# Reshaping a nanobody against a Burkholderiales Asp/Glu racemase

The nanobody covered a surface of the target, an Asp/Glu racemase from Burkholderiales, made of a loop near the start of the chain, the ends of two helices and the loops following them. All structures and outcomes here were computed, and none was measured in an assay.

Target sequence: MLPAPATKDSVFPMPRIALIHALAHSVAPINGAFERDWPQAVRMNLLDDSLSADLAAGGGGLDGAMHERFARLARYAVDTGAEGILFTCSAFGPCIDAVARTHAPMPVLRPNVLGD

Starting nanobody: QVQLQESGGGLVQAGGSLRLSCAASGHSFRYYAMGWFRQAPGKEREFVGAIRRNGRGTSYADSVKDRFTISRDNAKNTVYLEMNNLKPEDTAVYYCAAADRPGWFSRNPDELDYWGQGTQVTVSS

Folding the sequences together gives this model.
């Protein structure tokens, strides 16, 4: 679950949300959805557009190196002050799920959680 | 499941300084915003200030702004309240608090989930 929306008593009403993309094409539509549905979120966009190519070069399997890469991306986002992470890349579900377990109770979400 | 314990309260003369500590238990401390409230006798708990989970953002009540500083050390699971230029009106029991929602904090004490036991600060004139 993403951080709660602001209330009149919220002290920090504009949380930073890290949007982590594997494809440049994801950036605009995901930011557009946040502008419509959650404009209070301060969005950080982090694009690693080599993720998909590297997955393909490794035969499509999610290995330990890819898991570690996702751990590093999440750790970077957390260290910069993100209060939630959305990975917009559906092909990496197991890696995202492992990151979500590591950083609980902070929300770390994969694409289907924001709805269709 | 966060347990909070304040320390560092005491008696201090007006114009003096005091540093309060709030020790937190648990491995998830670094994901919570933290804050301080105070309660003088016969009064409601009032917001003092809060700090973002990474320490890079604070908010203070107008009555303490520029005199109080909140900081945190996530490696030690501790939040601090540095109180300077203390006044008799600052006399209260000071509480640290957190919400059970990562990164979020509220000026309304009814919206917070974890509280310490409090530490008494007394400022003599």
């Amino acid at each position: 679950m993403l951080p709660a929306p602001a209330t009149k008593d919220s002290v920090f009403p504009m949380p930073r949300i890290a949007l982590i993309h594997a494809l440049a094409h994801s950036v605009a539509p995901i930011n557009g959805a946040f502008e419509r549905d959650w404009p209070q979120a301060v969005r950080m966009n982090l694009l690693d557009d080599s993720l998909s190519a590297d997955l393909a070069a490794g035969g499509g399997g999610l290995d330990g190196a890819m898991h570690e890469r996702f751990a590093r991306l999440a750790r970077y986002a957390v260290d910069t002050g993100a209060e939630g992470i959305l990975f917009t890349c559906s092909a990496f579900g197991p890696c995202i799920d492992a990151v979500a377990r590591t950083h609980a109770p902070m929300p770390v979400l994969r694409p289907n959680v924001l709805g269709d | 499941q966060v347990q909070l314990q304040e320390s560092g309260g005491g008696l201090v003369q007006a114009g003096g300084s005091l540093r309060l500590s709030c020790a937190a238990s648990g491995h998830s401390f670094r994901y919570y915003a933290m804050g301080w409230f105070r309660q003088a006798p016969g009064k409601e708990r009032e917001f003092v200030g809060a700090i973002r989970r990474n320490g890079r953002g604070t908010s203070y009540a107008d009555s303490v702004k520029d005199r109080f500083t909140i900081s945190r050390d996530n490696a030690k699971n501790t939040v601090y309240l540095e109180m300077n230029n203390l006044k008799p009106e600052d006399t209260a029991v000071y509480y640290c608090a957190a919400a059970d929602r990562p990164g979020w904090f509220s000026r309304n004490p009814d919206e917070l989930d974890y509280w310490g036991q409090g530490t008494q600060v007394t400022v003599s004139s």

Numbering is sequential along each chain, without an antibody scheme. Headings name replacements in the binder, mostly in its binding loops, CDR1 to CDR3. Each variant was made from, and compared with, the working design, meaning the best so far.

## Isoleucine in place of Ala50, tyrosine in place of Gly57, lysine in place of Gly103

In CDR2, Ala50 lay against target Phe12, which Gly57 grazed. CDR3's Gly103 brushed target Phe12 and Glu83. With these replacements present, the predicted hold loosened sharply, and no reliable pose emerged. Three larger side chains may have crowded the target's phenylalanine.

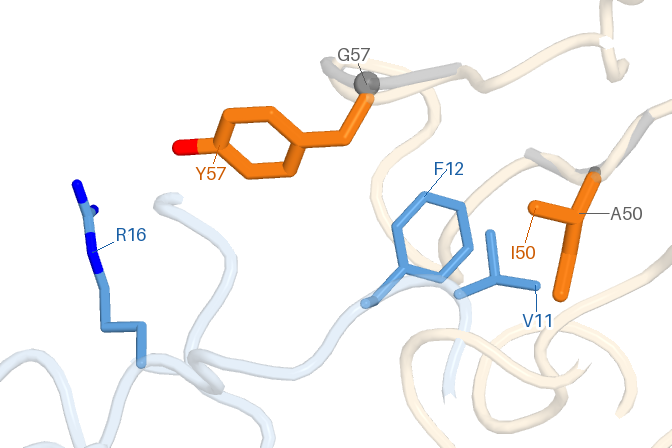
Tyr57 and Ile50 overlaid on the earlier pose near target Val11, Phe12 and Arg16, with old side chains gray, new ones orange and target residues blue. Here and below, any dashes link polar atoms that lie close in one sampled model; the text goes by what most predictions agree on, which may be fewer bonds.

## Glycine in place of Ser28, leucine in place of Ile51, leucine in place of Phe105

CDR1's Ser28 rested on target Pro105, and CDR2's Ile51 skimmed target Phe12. CDR3's Phe105 touched target Val11 and Phe12, sharing a backbone hydrogen bond with the valine. The variant's modelled grip tightened, and it became the working design.

Gly28 hardly reached the proline, Leu51 stayed peripheral, and Leu105 kept only the valine contacts. Binder Arg52 gained a hydrogen bond to target Met14's backbone, so a small resettling may have outweighed the lost packing.

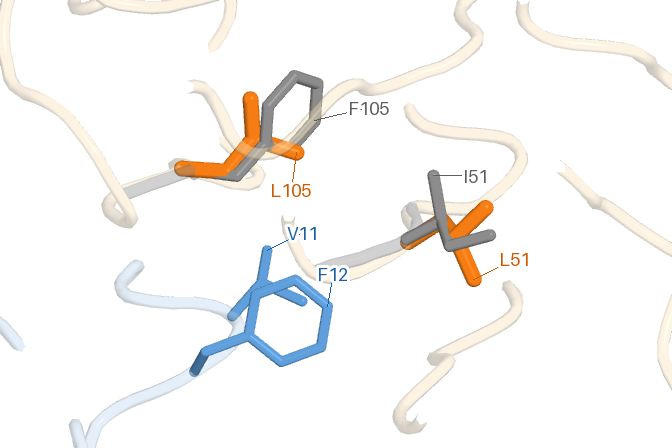
Leu105 and Leu51 beside target Val11 and Phe12.

## Phenylalanine in place of Tyr31, tyrosine in place of Arg52, tryptophan in place of Leu105

CDR1's Tyr31 hydrogen-bonded to target His103 and touched target Met106. CDR2's Arg52 formed a salt bridge with target Glu83 and contacted target Phe12 and Met14, while Leu105 held target Val11. In the prediction, this variant seemed to bind far less strongly, with no dependable pose. Losing the hydroxyl, losing the charge or adding tryptophan's bulk could each have contributed.

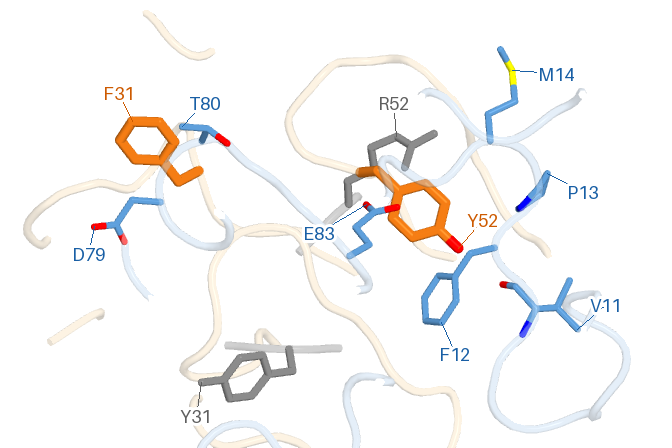
Tyr52 and Phe31 with target Val11 through Met14, Asp79, Thr80 and Glu83.

## Serine in place of Arg53, tyrosine in place of Trp104, phenylalanine in place of Leu105

CDR2's Arg53 hydrogen-bonded to the backbone of target Val78 and Ala82. In CDR3, Trp104 hydrogen-bonded to target Ser10, and Leu105 held target Val11. After these replacements, the binder showed a gain in predicted affinity, and all three were carried forward.

Ser53 hydrogen-bonded to target Glu83, Tyr104 leaned on target Ser10, and Phe105 regained target Phe12. Binder Asn54 also bonded to target Gly81's backbone, suggesting that the shorter serine let CDR2 settle closer.

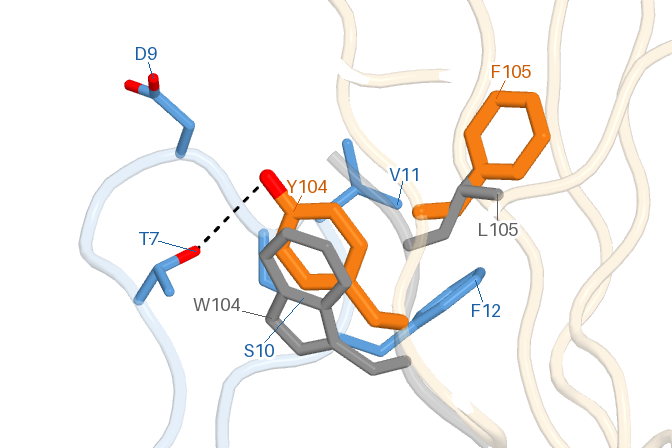
Phe105 and Tyr104 beside target Thr7 and Asp9 through Phe12.

## Tyrosine in place of Arg30, tyrosine in place of Gly57, leucine in place of Arg101

All three old contacts were faint: CDR1's Arg30 with target Val78 and Asp79, Gly57 with target Phe12, and CDR3's Arg101 with target Pro5 through Thr7. Carrying the replacements, the binder was predicted to bind much worse.

Tyr30 met target Val78 and Tyr57 covered target Phe12 and Pro13, while Leu101 made no lasting contact. Binder Arg52 and Asn54 lost their bonds to target Met14 and Gly81, so the added packing may have displaced CDR2.

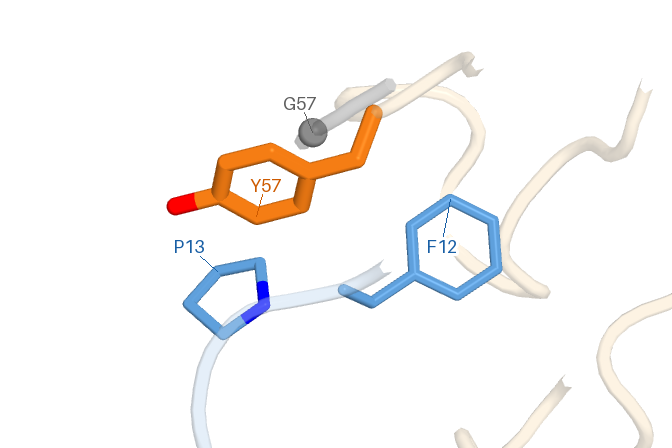
Tyr57 beside target Phe12 and Pro13.

## Phenylalanine in place of Ser53, methionine in place of Thr58, glycine in place of Arg101

Ser53 bonded to target Glu83, CDR2's Thr58 grazed target Phe12, and Arg101 skimmed target Pro5 through Thr7. With these replacements present, the computed hold loosened greatly.

Phe53 spread over target Val78 and Gly81 through Glu83, while Met58 and Gly101 made only glancing contact. The serine's bond disappeared, as did those to target Met14 and Gly81. A nonpolar ring was probably a poor partner for the glutamate.

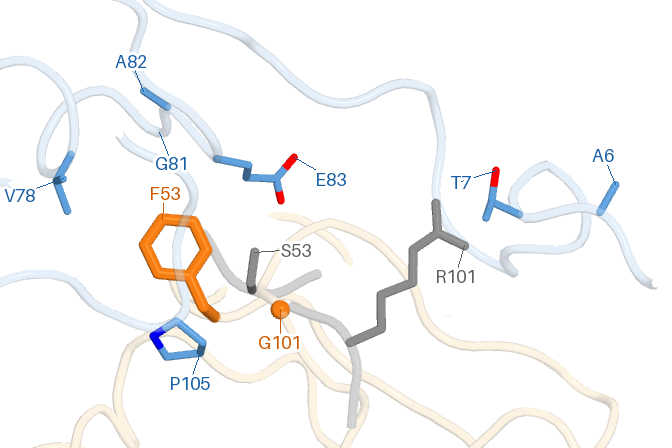
Phe53 and Gly101 with target Ala6, Thr7, Val78, Gly81 through Glu83 and Pro105.

## Methionine in place of Arg30, histidine in place of Asn54, tyrosine in place of Arg56

Arg30 brushed target Val78 and Asp79. In CDR2, Asn54 bonded to target Gly81, and Arg56 to the backbone of target Asp79 and Thr80, near the like-charged target Arg16. The variant's predicted grip loosened.

Met30 stayed marginal and His54 kept the glycine bond. Tyr56 removed the like-charge pairing but kept only the Asp79 bond, and binder Ser53 lost target Glu83. The thinner hydrogen bonding may explain the decline.

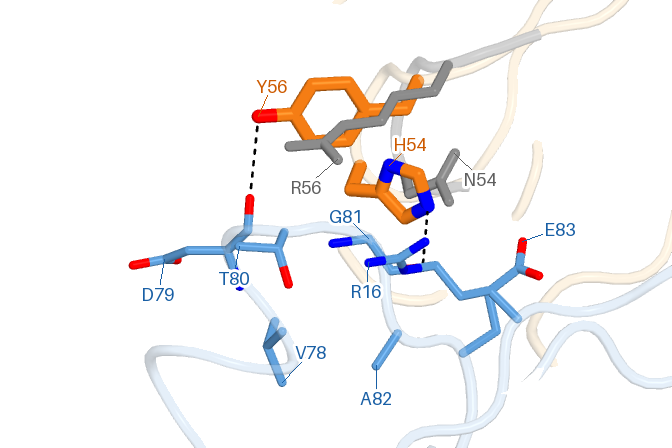
Tyr56 and His54 with target Arg16 and Val78 through Glu83.

## Tryptophan in place of Tyr32, proline in place of Leu51, leucine in place of Arg52

CDR1's Tyr32 rested on target Pro105, Leu51 grazed target Phe12, and Arg52 linked target Phe12, Met14 and Glu83. The variant seemed, by prediction, to bind far less strongly and found no convincing pose. Leucine cannot form the salt bridge, though proline could also have distorted CDR2, or tryptophan crowded CDR1.

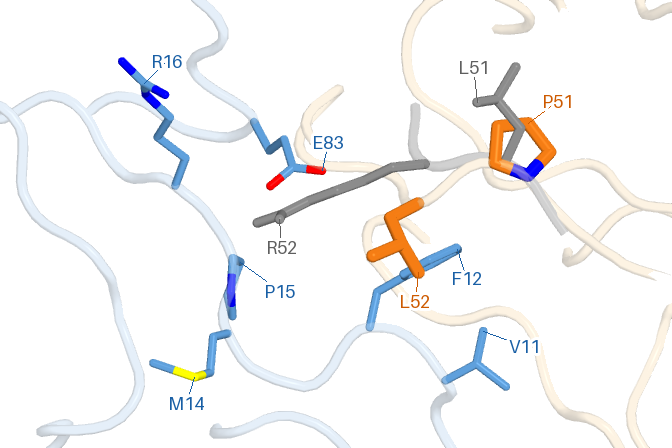
Leu52 and Pro51 overlaid on the earlier pose near target Val11, Phe12, Met14, Pro15, Arg16 and Glu83.

## Aspartate in place of Tyr31, threonine in place of Arg56

Tyr31 bonded to target His103 and lay against target Pro105 and Met106. Arg56 bonded to target Asp79 and Thr80. After both replacements, the binder showed a large loss in predicted affinity and could not be placed reliably. Aspartate likely suited that largely nonpolar patch poorly, and threonine lacked arginine's reach.

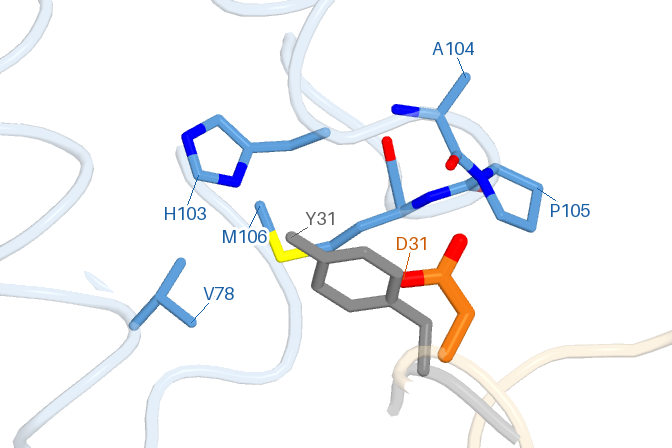
Asp31 overlaid on the earlier pose near target Val78 and His103 through Met106.

## Valine in place of Tyr31, lysine in place of Arg56

The same residues were replaced, Tyr31 at target His103 and Arg56 at target Asp79 and Thr80. Carrying this pair, the binder was expected to bind far worse, again without a trustworthy pose. Preserving a nonpolar side chain and a positive charge was insufficient, perhaps because shape and hydrogen bonding mattered too.

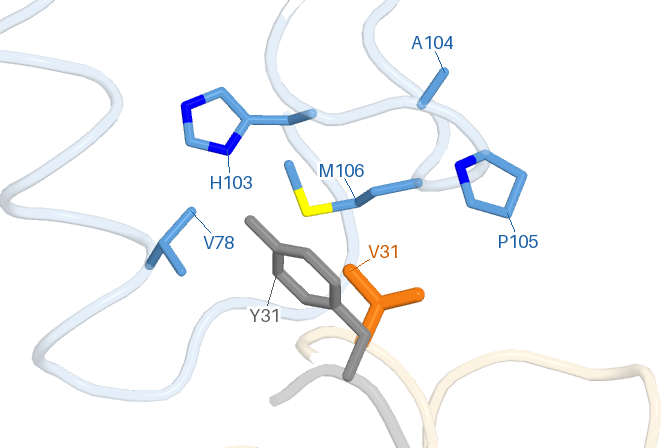
Val31 with target Val78 and His103 through Met106.

## Isoleucine in place of Leu51, glycine in place of Glu111

Leu51 skimmed target Phe12, and CDR3's Glu111 sat near the like-charged target Asp9. With both replacements present, the modelled hold loosened.

Ile51 still only grazed the phenylalanine, Gly111 made no steady contact, and binder Asn54 lost its bond to target Gly81. Any relief of repulsion may have been outweighed by a shifted CDR2 or a more flexible CDR3.

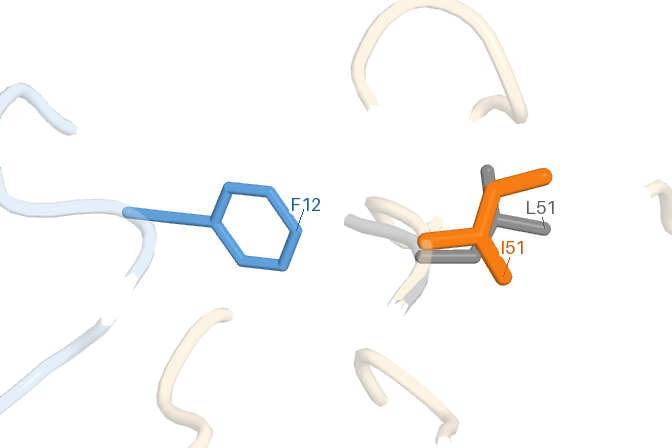
Ile51 beside target Phe12.

## Serine in place of Leu51, valine in place of Tyr104, arginine in place of Phe105

Leu51 brushed target Phe12, Tyr104 leaned on target Ser10, and Phe105 held target Val11 and Phe12. The predicted grip loosened severely, leaving no credible pose. Removing both CDR3 rings and putting a charge beside nonpolar target residues may have unseated the loop.

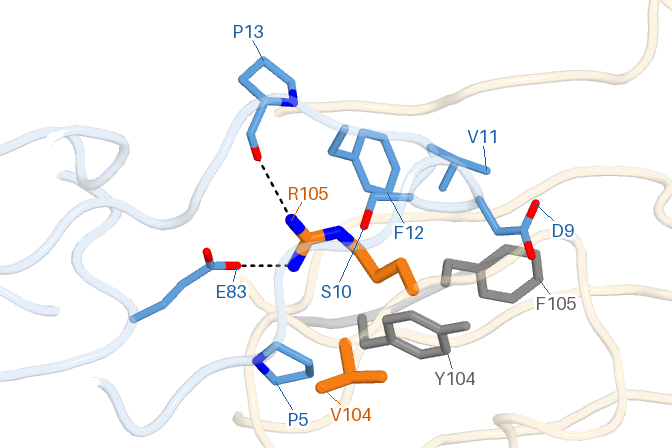
Arg105 and Val104 with target Pro5, Asp9 through Pro13 and Glu83.

## Leucine in place of Phe105, glutamine in place of Glu111

Phe105 touched target Val11 and Phe12, and Glu111 faced the negative charge of target Asp9. This variant seemed to bind more strongly in the prediction and became the working design.

Leu105 gave up packing but kept the backbone bond to target Val11 and added one to target Ser10. Gln111 lightly touched the aspartate, to which binder Tyr104 now hydrogen-bonded. Glutamine plausibly removed repulsion while preserving the side chain's size, although its effect was not isolated.

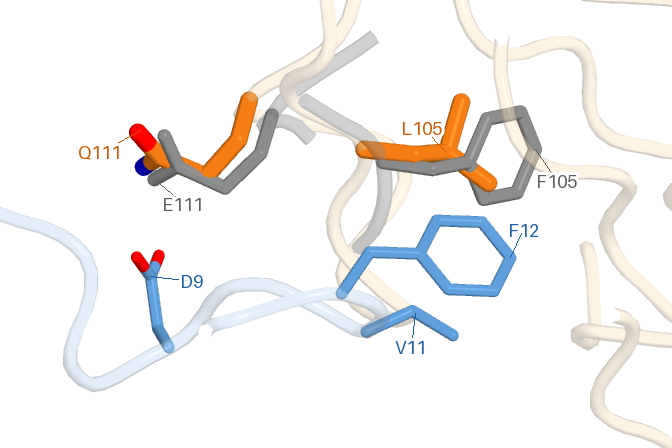
Leu105 and Gln111 with target Asp9, Val11 and Phe12.

## Phenylalanine in place of Tyr31, histidine in place of Arg56, arginine in place of Gly57

Tyr31 bonded to target His103, Arg56 bonded to target Asp79 and Thr80, and Gly57 grazed target Phe12. After these replacements, computed affinity fell steeply and no reliable pose remained. Every Tyr31 replacement had ended this way, which suggested a role for its hydroxyl, but each came with other changes.

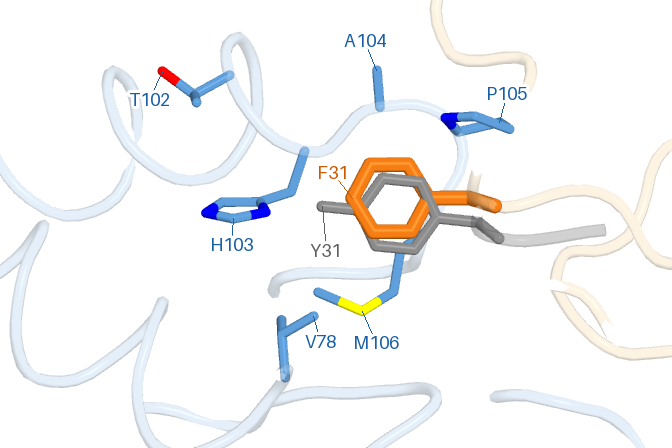
Phe31 with target Val78 and Thr102 through Met106.

## Tryptophan in place of Tyr104, glutamine in place of Leu105

Tyr104 bonded to target Asp9 and touched target Ser10, while Leu105's backbone bonded to target Ser10 and Val11. Carrying the replacements, the binder was predicted to bind worse.

Trp104 merely brushed target Thr7 and Ser10. Gln105 packed against target Val11 and Phe12 but lost the serine bond. The new packing apparently did not repay the missing hydrogen bonds.

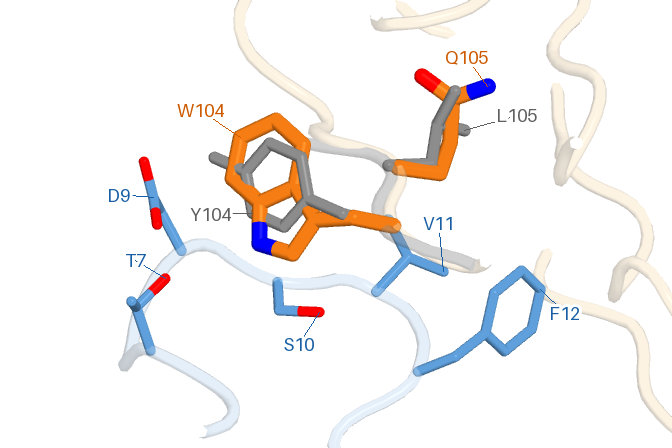
Gln105 and Trp104 beside target Thr7 and Asp9 through Phe12.

## Threonine in place of Gly28, isoleucine in place of Leu51, phenylalanine in place of Leu105

Gly28 skimmed target Ala104 and Pro105, Leu51 grazed target Phe12, and Leu105 bonded to target Ser10 and Val11. With these replacements present, the predicted hold loosened.

Thr28 met the proline, Ile51 stayed peripheral, and Phe105 added packing while keeping both backbone bonds. Binder Arg56 lost its bond to target Asp79, but the contacts did not clearly explain the decline.

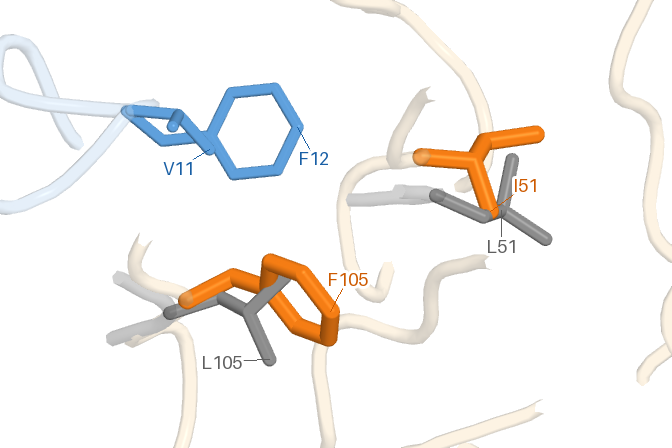
Phe105 and Ile51 beside target Val11 and Phe12.

## Alanine in place of Gly28, leucine in place of Tyr104

Gly28 lay lightly on target Ala104 and Pro105, and Tyr104 engaged target Asp9 and Ser10. The variant's computed grip loosened.

Ala28 packed against the proline, while Leu104 only brushed target Ala4. Although binder Arg107 gained backbone bonds nearby, leucine could not replace the tyrosine's bond to the aspartate, a likely cost.

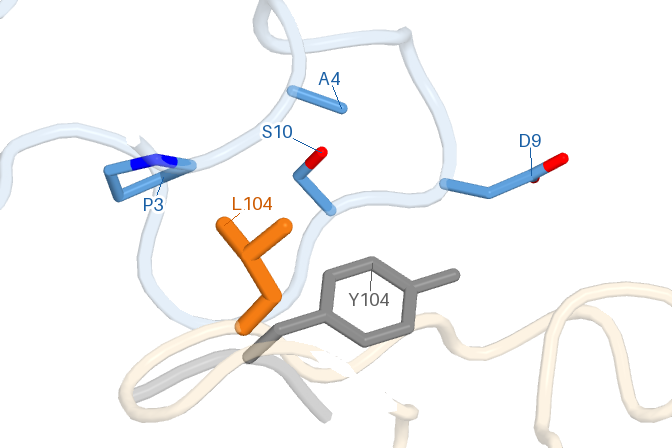
Leu104 with target Pro3, Ala4, Asp9 and Ser10.

## Arginine in place of Ser53, methionine in place of Thr58, threonine in place of Ser106

Ser53 bonded to target Glu83, Thr58 grazed target Phe12, and CDR3's Ser106 skimmed target Asp9 and Val11. The variant seemed to bind far less strongly in the prediction, with no dependable pose. Arg53 had been accommodated in the starting design, so the other replacements or its altered surroundings may have been responsible.

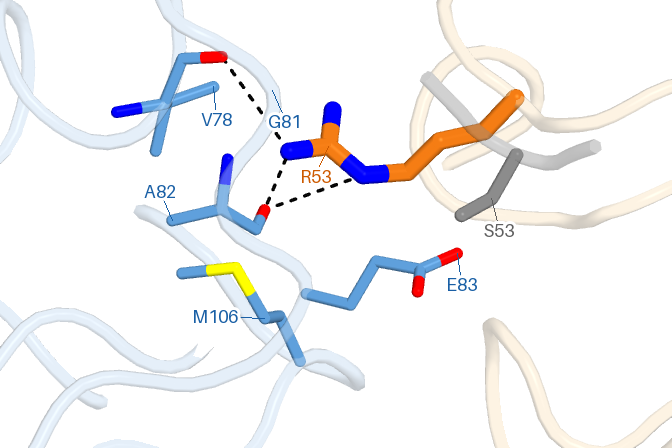
Arg53 with target Val78, Gly81 through Glu83 and Met106.

## The resulting design

The best design overall was the variant that introduced Gln111, and it also differed from the start by Gly28, Leu51, Ser53, Tyr104 and Leu105. It was predicted to bind far better than the starting nanobody, with moderate confidence in the interface.

Final nanobody: QVQLQESGGGLVQAGGSLRLSCAASGHGFRYYAMGWFRQAPGKEREFVGALRSNGRGTSYADSVKDRFTISRDNAKNTVYLEMNNLKPEDTAVYYCAAADRPGYLSRNPDQLDYWGQGTQVTVSS

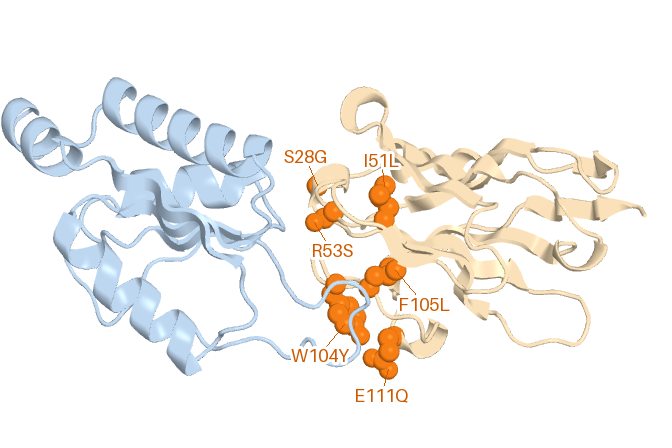
The whole final complex, with the target pale blue, the binder pale orange and side chains that differ from the start as orange spheres.

## What this target wants from a binder

The predictions favored three areas of contact. In CDR1, aromatic Tyr31 and Tyr32 covered target Pro105, with Tyr31 also bonding to target His103. In CDR2, positively charged Arg52 and small, polar Ser53 met target Glu83, while Asn54 and Arg56 donated hydrogen bonds to the backbone of target Asp79 through Gly81. In CDR3, Tyr104 bonded to target Asp9, neutral Gln111 sat nearby, and position 105, with leucine or phenylalanine, paired its backbone with target Val11. Binder Ala33 and Ala50 left room for target Phe12, and framework Phe47 touched target Val11.

The predictions disfavored variants that replaced Tyr31 or Arg52, enlarged Gly57, or traded hydrogen bonds for extra packing. Because replacements always came in groups, these preferences remained inferences about individual positions.